The target is a polysaccharide biosynthesis domain-containing protein.

Target sequence: MDPKFLKLTKLDEKIYSTFRETFKELDIKLLKPDDLKSDEAKETWRPFCNQFEGLIEDFNYGTLLRLDCEKDYTEENTIFATRVQFFAVEIARNREGYNNTVFMSKSSKS

Starting nanobody sequence: QVQLVESGGGLVQAGGSLRLSCAASGSIAGYHQVGWYRQAPGKQRELVAAIVRDGYIGYADSVKGRFTLSRDNAKNTVYLQMNSLKPEDTAVYYCNVEGIRSYWGQGTQVTVSS

Predicted complex (target, then binder):
């Protein structure tokens, strides 16, 4: 399925709009670990994620997320993120066209 | 909807090994992530090890080199081999499949005594 039309949650619109209001210029094409794990990043991510407590199932549990959206999961290209962080980044990648390369690659395998 | 049943937990001495099994009622191949979490009393549930749909297996740093995740697709079963166990590995271990919806087993207790 084309990533632009892929729905990940019931709240995709709210997650995306709030994400880009909060992280206006975060480079989601290539994340650095410090974008998620530094003390400074956590001060912004914590209140963002906490607003979805009770709305997103398992909102703060760990999930595997790719750093570079143009590469597959590998040890070097994977970070643990919370479930809300995963949704925020992946929804934005889908909407902003950054998952098109992975989508095209996976389509050729089906 | 899938049901998950964990087994293999128990009491073990530090340095010992346990193998956890998670039997699924149906196919788990289509989920983004299938794996194991653990929760110690008073702490948040944390991801221990997981396999993503394309086959990559990720481990928490605290268990790398000691734990091995594997899957038997014919049996719809996921295994966690836990070696060189430490008291800090004591927790309830939960099997999980994650996609649009998330499904959990009821958990199996692992207790590592010093």
């Amino acid at each position: 399925m084309d990533p632009k039309f892929l729905k990940l949650t019931k709240l995709d619109e709210k997650i995306y709009s709030t994400f880009r209001e909060t992280f206006k210029e975060l480079d989601i094409k290539l994340l650095k670990p410090d974008d998620l794990k530094s003390d400074e990043a956590k001060e912004t991510w914590r209140p963002f994620c906490n607003q979805f407590e009770g709305l997103i199932e398992d909102f703060n549990y760990g999930t595997l997320l790719r750093l570079d959206c143009e590469k597959d999961y590998t040890e070097e290209n994977t970070i643990f993120a919370t479930r809300v962080q995963f949704f925020a980044v992946e929804i934005a990648r889908n909407r902003e066209g950054y998952n098109n390369t992975v989508f095209m690659s996976k389509s050729s395998k089906s | 909807q899938v049901q998950l049943v964990e087994s293999g937990g128990g009491l073990v001495q530090a340095g010992g090994s346990l193998r956890l099994s998670c039997a699924a009622s149906g196919s788990i191949a289509g989920y983004h992530q299938v794996g194991w979490y653990r929760q110690a009393p008073g702490k948040q549930r944390e991801l221990v090890a997981a396999i993503v749909r394309d086959g990559y297996i990720g481990y928490a740093d605290s268990v790398k080199g000691r734990f091995t995740l594997s899957r038997d697709n014919a049996k719809n079963t996921v295994y966690l081999q836990m070696n060189s166990l430490k008291p800090e590995d004591t927790a309830v271990y939960y099997c999980n499949v994650e996609g649009i919806r998330s499904y959990w087993g009821q958990g199996t207790q692992v207790t590592v005594s010093s």

All structures and outcomes described here are computed predictions, and none has been confirmed by experiment.

## Trial 1: Gly58→Pro

Gly58, in the binder's CDR2, only grazes target Leu64. In silico, Gly58→Pro should lower affinity for the target, so the starting design remains the parent sequence. The variant cannot be placed reliably, leaving no new contacts to read. Proline restricts the backbone and removes an amide hydrogen, which this stretch may not tolerate.

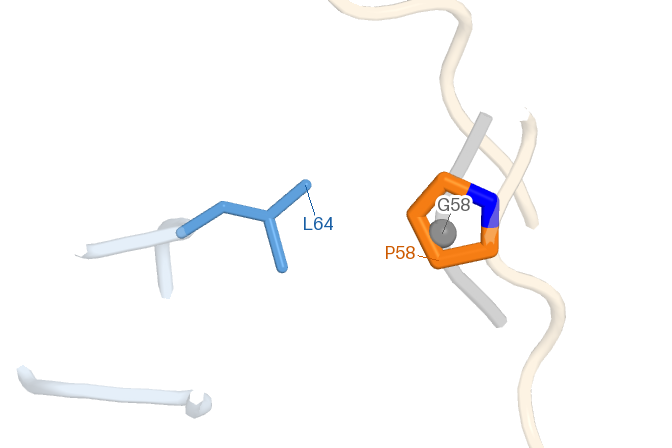
Gly58→Pro beside target Leu64, with the old residue in gray, the new in orange and the target in blue. In every panel, a dashed line is a polar contact in that particular model; the text goes by what most predictions agree on, which may be fewer bonds.

## Trial 2: Ile100→Trp

Ile100 in CDR3 hydrogen-bonds to target Arg83 through its backbone. Ile100→Trp is predicted to be neutral for binding and is not kept. The backbone bond survives and the indole rests on target Thr9 and Lys10, but binder Leu47 and Ala60 give up some framework packing. The gains and losses may simply cancel.

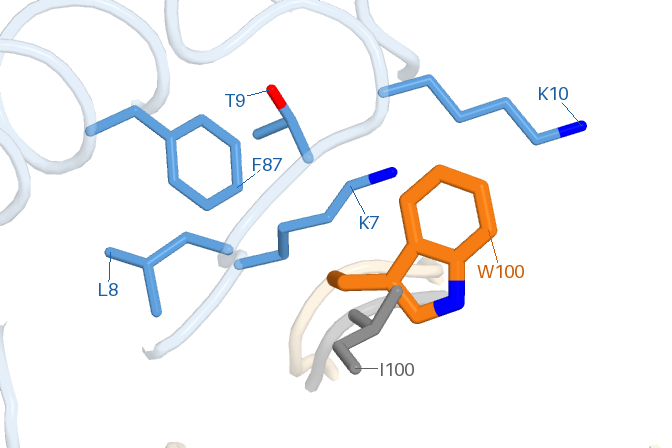
Ile100→Trp with target Lys7, Leu8, Thr9, Lys10 and Phe87.

## Trial 3: Glu98→Val

Glu98 in CDR3 lies against target Thr63 and Arg83, with a hydrogen bond to the first and a salt bridge to the second. If Glu98→Val is tested, it is expected to come out far ahead of the parent sequence, and it is carried forward.

Valine still leans on Arg83, which now hydrogen-bonds to binder Ser102, while binder Tyr56 gains contact with target Leu64. Target Phe87 is close to position 98, so I suspect the site is fairly nonpolar, and stripping water from a carboxylate costs more than the salt bridge repays.

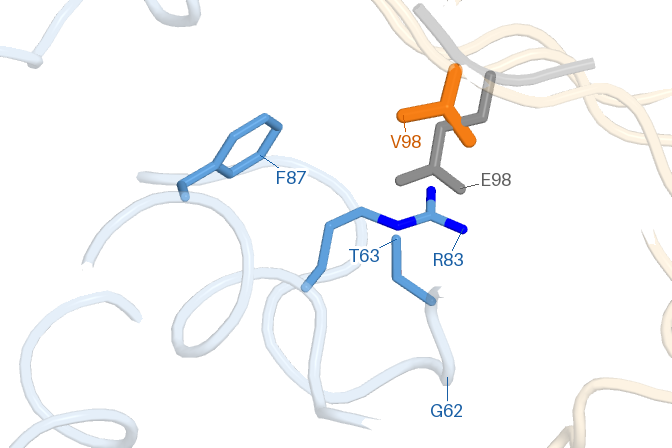
Glu98→Val with target Gly62, Thr63, Arg83 and Phe87.

## Trial 4: Tyr56→Leu

Tyr56 in CDR2 spreads across target Leu64, Tyr73, Thr74, Glu75 and Thr78, and hydrogen-bonds to the Glu75 backbone. The Tyr56→Leu variant is predicted to bind the target far worse, and the parent sequence stands. No trustworthy arrangement of the complex emerges. Leucine presumably cannot replace either the broad ring or its polar tip.

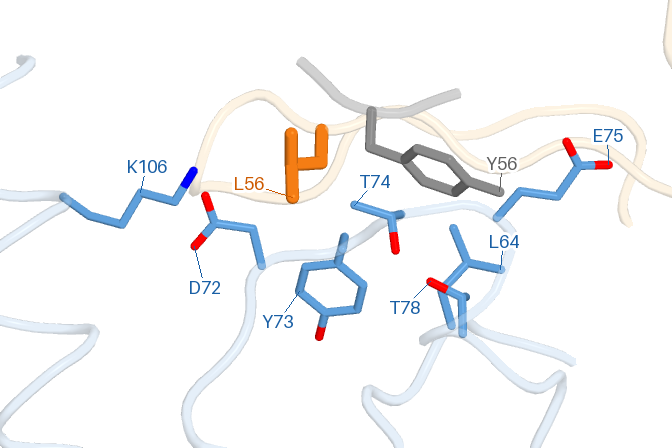
Tyr56→Leu with target residues including Leu64, Tyr73, Thr74, Glu75 and Thr78.

## Trial 5: Asp54→Leu and Tyr59→Arg

Both mutations fall in CDR2. Asp54 forms a salt bridge with target Lys106 but sits near the like charge of target Asp72, while Tyr59 just brushes target Phe80. In this binder, the pair sharply reduces predicted binding and is dropped.

Leu54 meets Lys106 without the charge pairing, Arg59 stays marginal, and binder His32 comes off target Tyr73. A greasy residue among charges could be the trouble, but the effects of the two mutations cannot be separated.

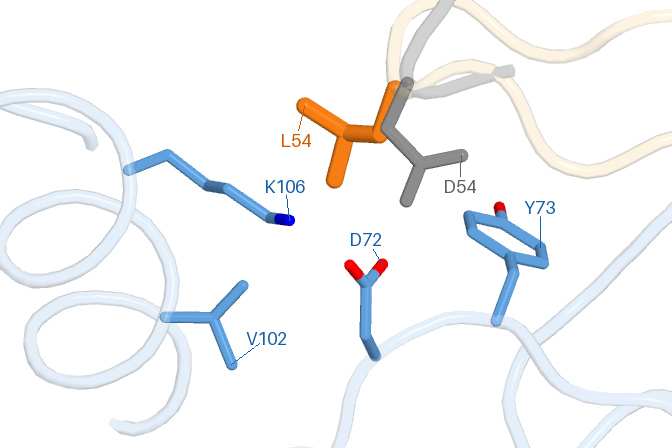
Asp54→Leu with target Asp72, Tyr73, Val102 and Lys106.

## Trial 6: Asp54→Tyr

Here binder Asp54, near target Asp72 and Lys106, changes alone. In silico, Asp54→Tyr should weaken affinity, so aspartate stays. The ring lies against Lys106, binder His32 again leaves target Tyr73, and binder Gln33 trades its existing contacts for a hydrogen bond to target Thr63. Bulk at this polar spot seems to disturb neighbouring CDR1.

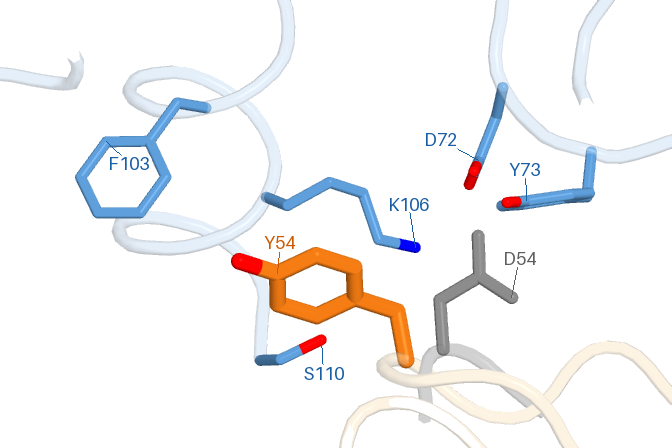
Asp54→Tyr with target Asp72, Tyr73, Phe103, Lys106 and Ser110.

## Trial 7: Gly99→Ala and Ser102→Leu

In CDR3, Gly99 makes only glancing contact with target Leu8 and Phe87. Ser102 hydrogen-bonds to target Asp58 and Arg83, and through its backbone to Glu57. Together the mutations are computed to be strongly unfavorable for binding, and neither is kept.

Leu102 rests against Glu57 and Arg83 with those hydrogen bonds gone, and Ala99 hardly reaches Leu8. Losing the serine's polar network is a plausible cause, though losing glycine's flexibility could matter as much.

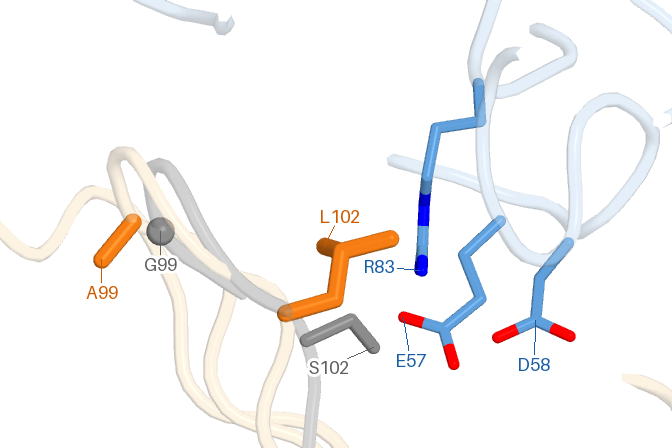
Ser102→Leu and Gly99→Ala with target Glu57, Asp58 and Arg83.

## Trial 8: Gln33→Arg

Gln33 in CDR1 sits on target Thr63 and hydrogen-bonds to the backbone of target Leu64. If tested, Gln33→Arg is expected to fall far behind the parent sequence, which is retained. The modelled complex is too uncertain to assign contacts. Arginine may be too long for this site, and would bring positive charge near target Arg83.

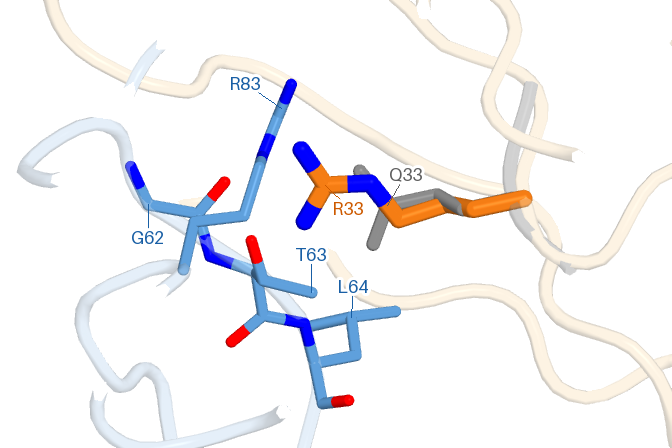
Gln33→Arg, with the variant laid onto the earlier design's pose, near target Gly62, Thr63, Leu64 and Arg83.

## Trial 9: Asp54→Ile

This mutation again replaces the CDR2 aspartate that pairs with target Lys106 beside target Asp72. The Asp54→Ile variant probably binds worse, by the prediction, and is set aside. Isoleucine touches Asp72, while binder His32 loses target Tyr73 and Phe86. As with tyrosine, a bulky, largely nonpolar group appears to suit these charged neighbours poorly.

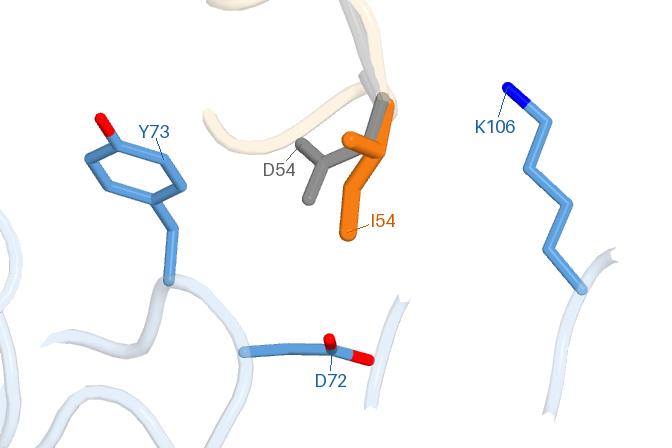
Asp54→Ile with target Asp72, Tyr73 and Lys106.

## Trial 10: Asn96→Tyr

Asn96, at the base of CDR3, hydrogen-bonds to target Arg83. In this binder, Asn96→Tyr greatly reduces modelled binding, so the parent sequence is unchanged. The variant has no dependable placement on the target. My guess is that the ring cannot fit where the small amide meets Arg83.

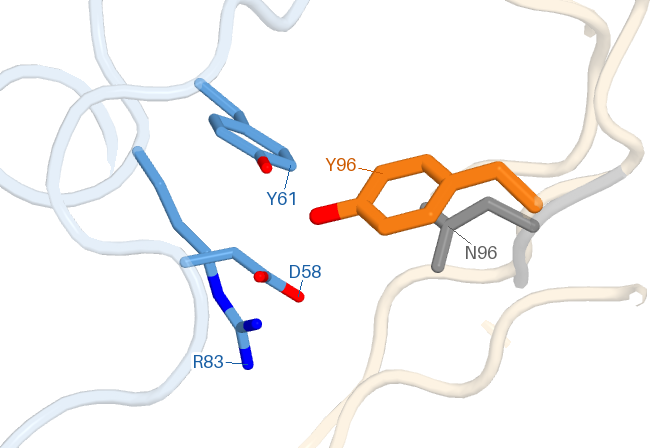
Asn96→Tyr with target Asp58, Tyr61 and Arg83.

## Trial 11: Gly99→Thr

Binder Gly99, which skims target Leu8 and Phe87, now changes alone. In silico, Gly99→Thr should lower affinity substantially, and glycine stays. Threonine scarcely meets Leu8. Binder Gln33 gains a hydrogen bond to target Thr63, but binder His32 loses target Tyr73 and Phe86, and binder Leu47 loses target Leu64.

These indirect losses suggest that the glycine lets CDR3 take a shape that seats the rest of the binder. That would also fit the earlier pair containing Ala99.

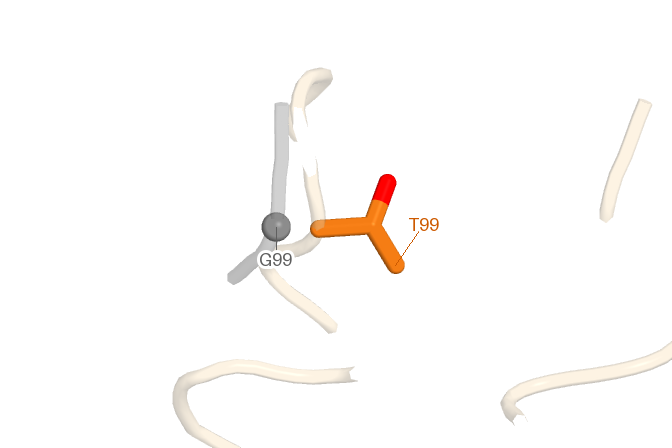
Gly99→Thr, with no target residue near enough to be drawn.

## Trial 12: Ile100→Pro

In the current parent sequence, Ile100 lies at the fringe of target Lys7, Leu8 and Lys10. Ile100→Pro is modelled as neutral for binding and is not adopted. Proline is just as peripheral. Binder His32 gains a hydrogen bond to the target Leu64 backbone, while binder Leu47 and Tyr56 lose some packing. The side chain at position 100 seems to contribute little.

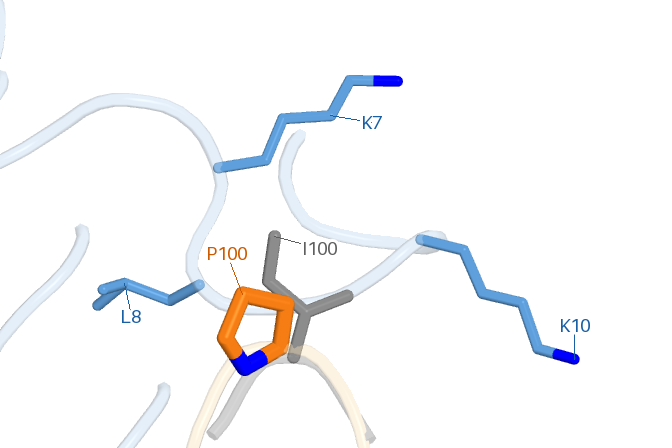
Ile100→Pro with target Lys7, Leu8 and Lys10.

## Trial 13: Asp54→Ile and Tyr56→Ser

These CDR2 mutations replace the aspartate paired with target Lys106 and the ring covering the target patch around Tyr73 and Glu75. If the pair is tested, the prediction puts it far behind the parent sequence, and it goes no further.

Ile54 barely reaches Lys106. Ser56 hydrogen-bonds to target Asp72 but keeps only Tyr73 of the old patch, and binder Lys64 loses its salt bridge to Glu75. Since Asp54→Ile alone costs less, removing the ring likely adds to the damage.

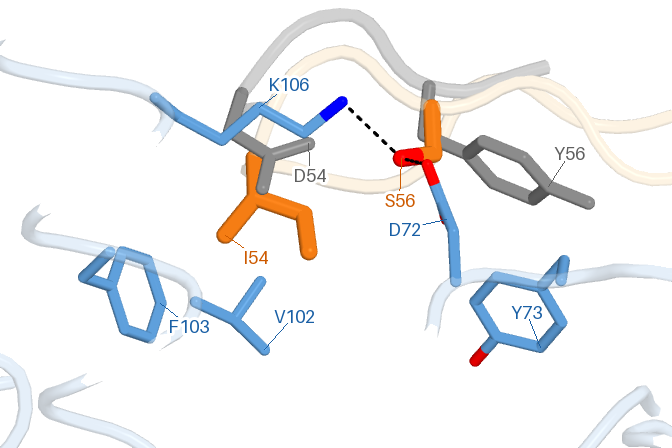
Tyr56→Ser and Asp54→Ile, with the old binder laid onto the new pose, near target Asp72, Tyr73 and Lys106.

## Trial 14: Gln33→Leu

Binder Gln33 contacts target Thr63 and bonds to the target Leu64 backbone. The Gln33→Leu variant is expected to bind about equally well, and glutamine is retained. Leucine keeps the Thr63 packing without the hydrogen bond, and binder His32, Ala60 and Val98 shed some contact. The bond therefore looks dispensable, and arginine's problem is more likely its length or charge.

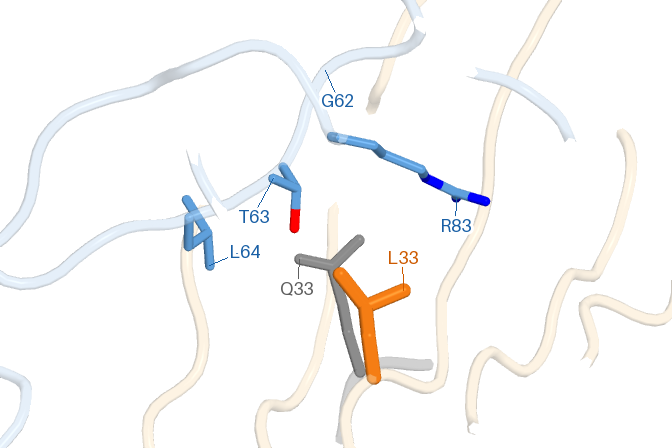
Gln33→Leu with target Gly62, Thr63, Leu64 and Arg83.

## Trial 15: His32→Phe and Asp54→Ser

His32 in CDR1 rests on target Tyr73 and Phe86, and Asp54 in CDR2 faces target Asp72 and Lys106. In this binder, the two mutations boost predicted binding, and both enter the parent sequence.

Phe32 nestles against target Leu8, Phe86 and Phe87, and Ser54 hydrogen-bonds to Asp72. The Lys106 salt bridge goes, as does that between binder Arg101 and target Glu57. Better nonpolar packing and relief of charge repulsion are both plausible, but neither mutation is tried alone, so neither can take the credit.

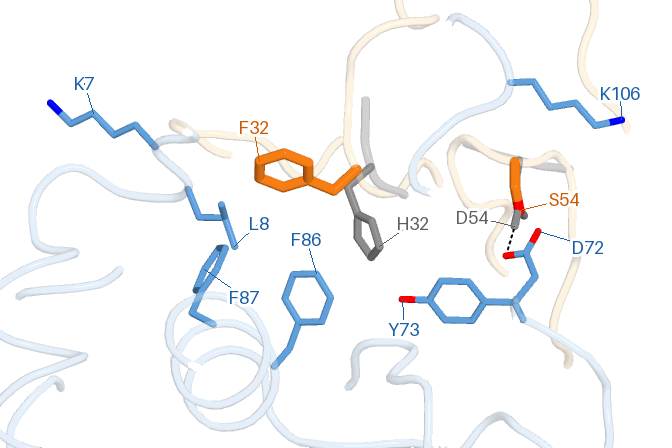
His32→Phe and Asp54→Ser with target residues including Leu8, Asp72, Tyr73, Phe86, Phe87 and Lys106.

## Trial 16: Ile100→Asn

Binder Ile100 now lies against target Thr9. In silico, Ile100→Asn should not alter affinity, and isoleucine stays. Asparagine only brushes target Lys7 and Leu8. Binder Arg101 regains its salt bridge to target Glu57, while binder Asn96 and Ser102 lose their bonds to target Arg83. With aromatic, cyclic and polar replacements all level, this looks like a tolerant rim position.

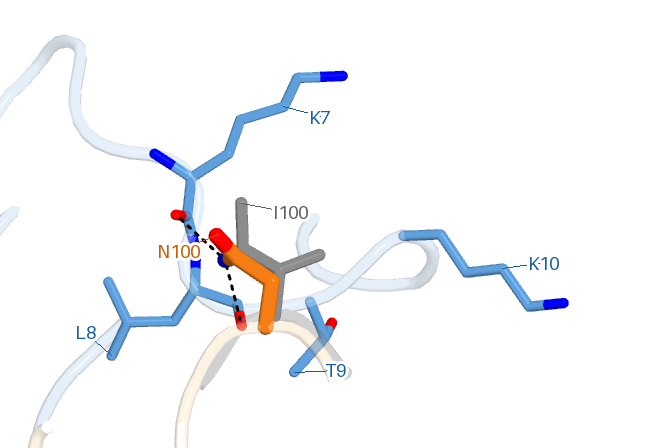
Ile100→Asn with target Lys7, Leu8, Thr9 and Lys10.

## Trial 17: Val98→Phe

Val98 in CDR3 packs only against target Arg83. Val98→Phe is predicted to be favorable for binding and is carried forward. The ring reaches target Thr63, Arg83, Phe86 and Phe87, and binder Gln33 gains a hydrogen bond to Thr63. Some packing is lost elsewhere, including that of binder Phe32 on Phe87. Phenylalanine probably fills a largely nonpolar site that valine only partly occupies.

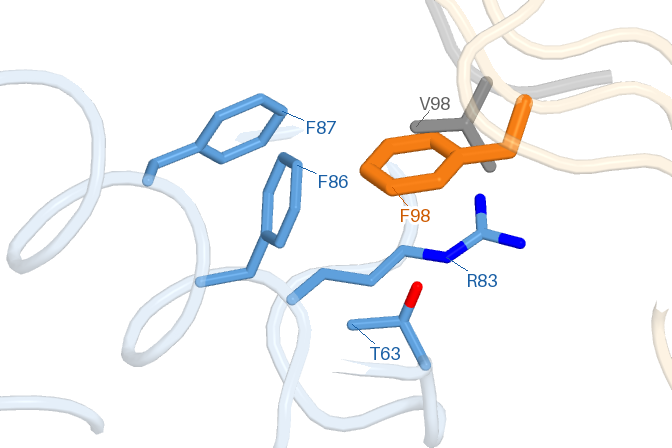
Val98→Phe with target Thr63, Arg83, Phe86 and Phe87.

## The resulting design

The best design carries His32→Phe, Asp54→Ser and Glu98→Phe, the last reached by way of valine. It is predicted to bind far better than the starting nanobody, and its interface is modelled with confidence.

Final sequence: QVQLVESGGGLVQAGGSLRLSCAASGSIAGYFQVGWYRQAPGKQRELVAAIVRSGYIGYADSVKGRFTLSRDNAKNTVYLQMNSLKPEDTAVYYCNVFGIRSYWGQGTQVTVSS

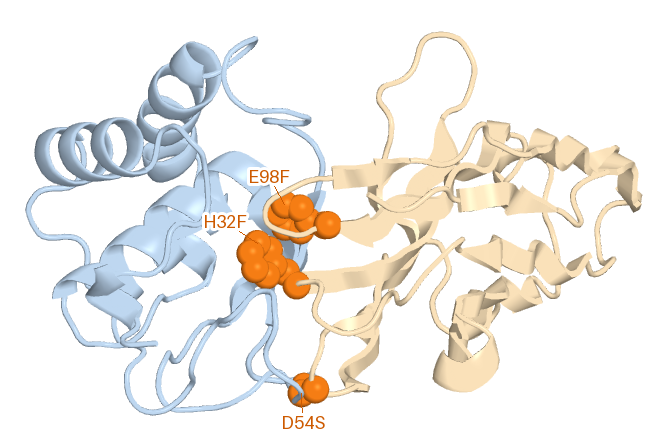
The whole final complex, with the target in pale blue, the binder in pale orange and the side chains that differ from the start as orange spheres.

## What this target wants

The predictions most clearly favor a hydrophobic residue at binder position 98, against target Thr63, Arg83, Phe86 and Phe87. Phenylalanine does best of those tried, and glutamate worst despite its salt bridge. They also favor phenylalanine at 32, beside target Phe86, together with a small polar serine at 54, facing target Asp72, though only as a pair.

The predictions support keeping the binder's aromatic Tyr56 over the target patch around Tyr73, its compact Asn96 at target Arg83, and its flexible Gly99. Gly58 is preferred to proline, and the hydrogen bonds of binder Ser102 may matter too, although that residue is never changed alone. The binder's framework residues Tyr37, Arg45, Leu47, Ala60, Lys64 and Trp104 also contact the target but go untested.

Binder position 33 accepts glutamine or leucine, and position 100 accepts everything tried. What the predictions advise avoiding in the binder is arginine at 33, bulky nonpolar or aromatic groups at 54, loss of the ring at 56, and added bulk at 96 or 99.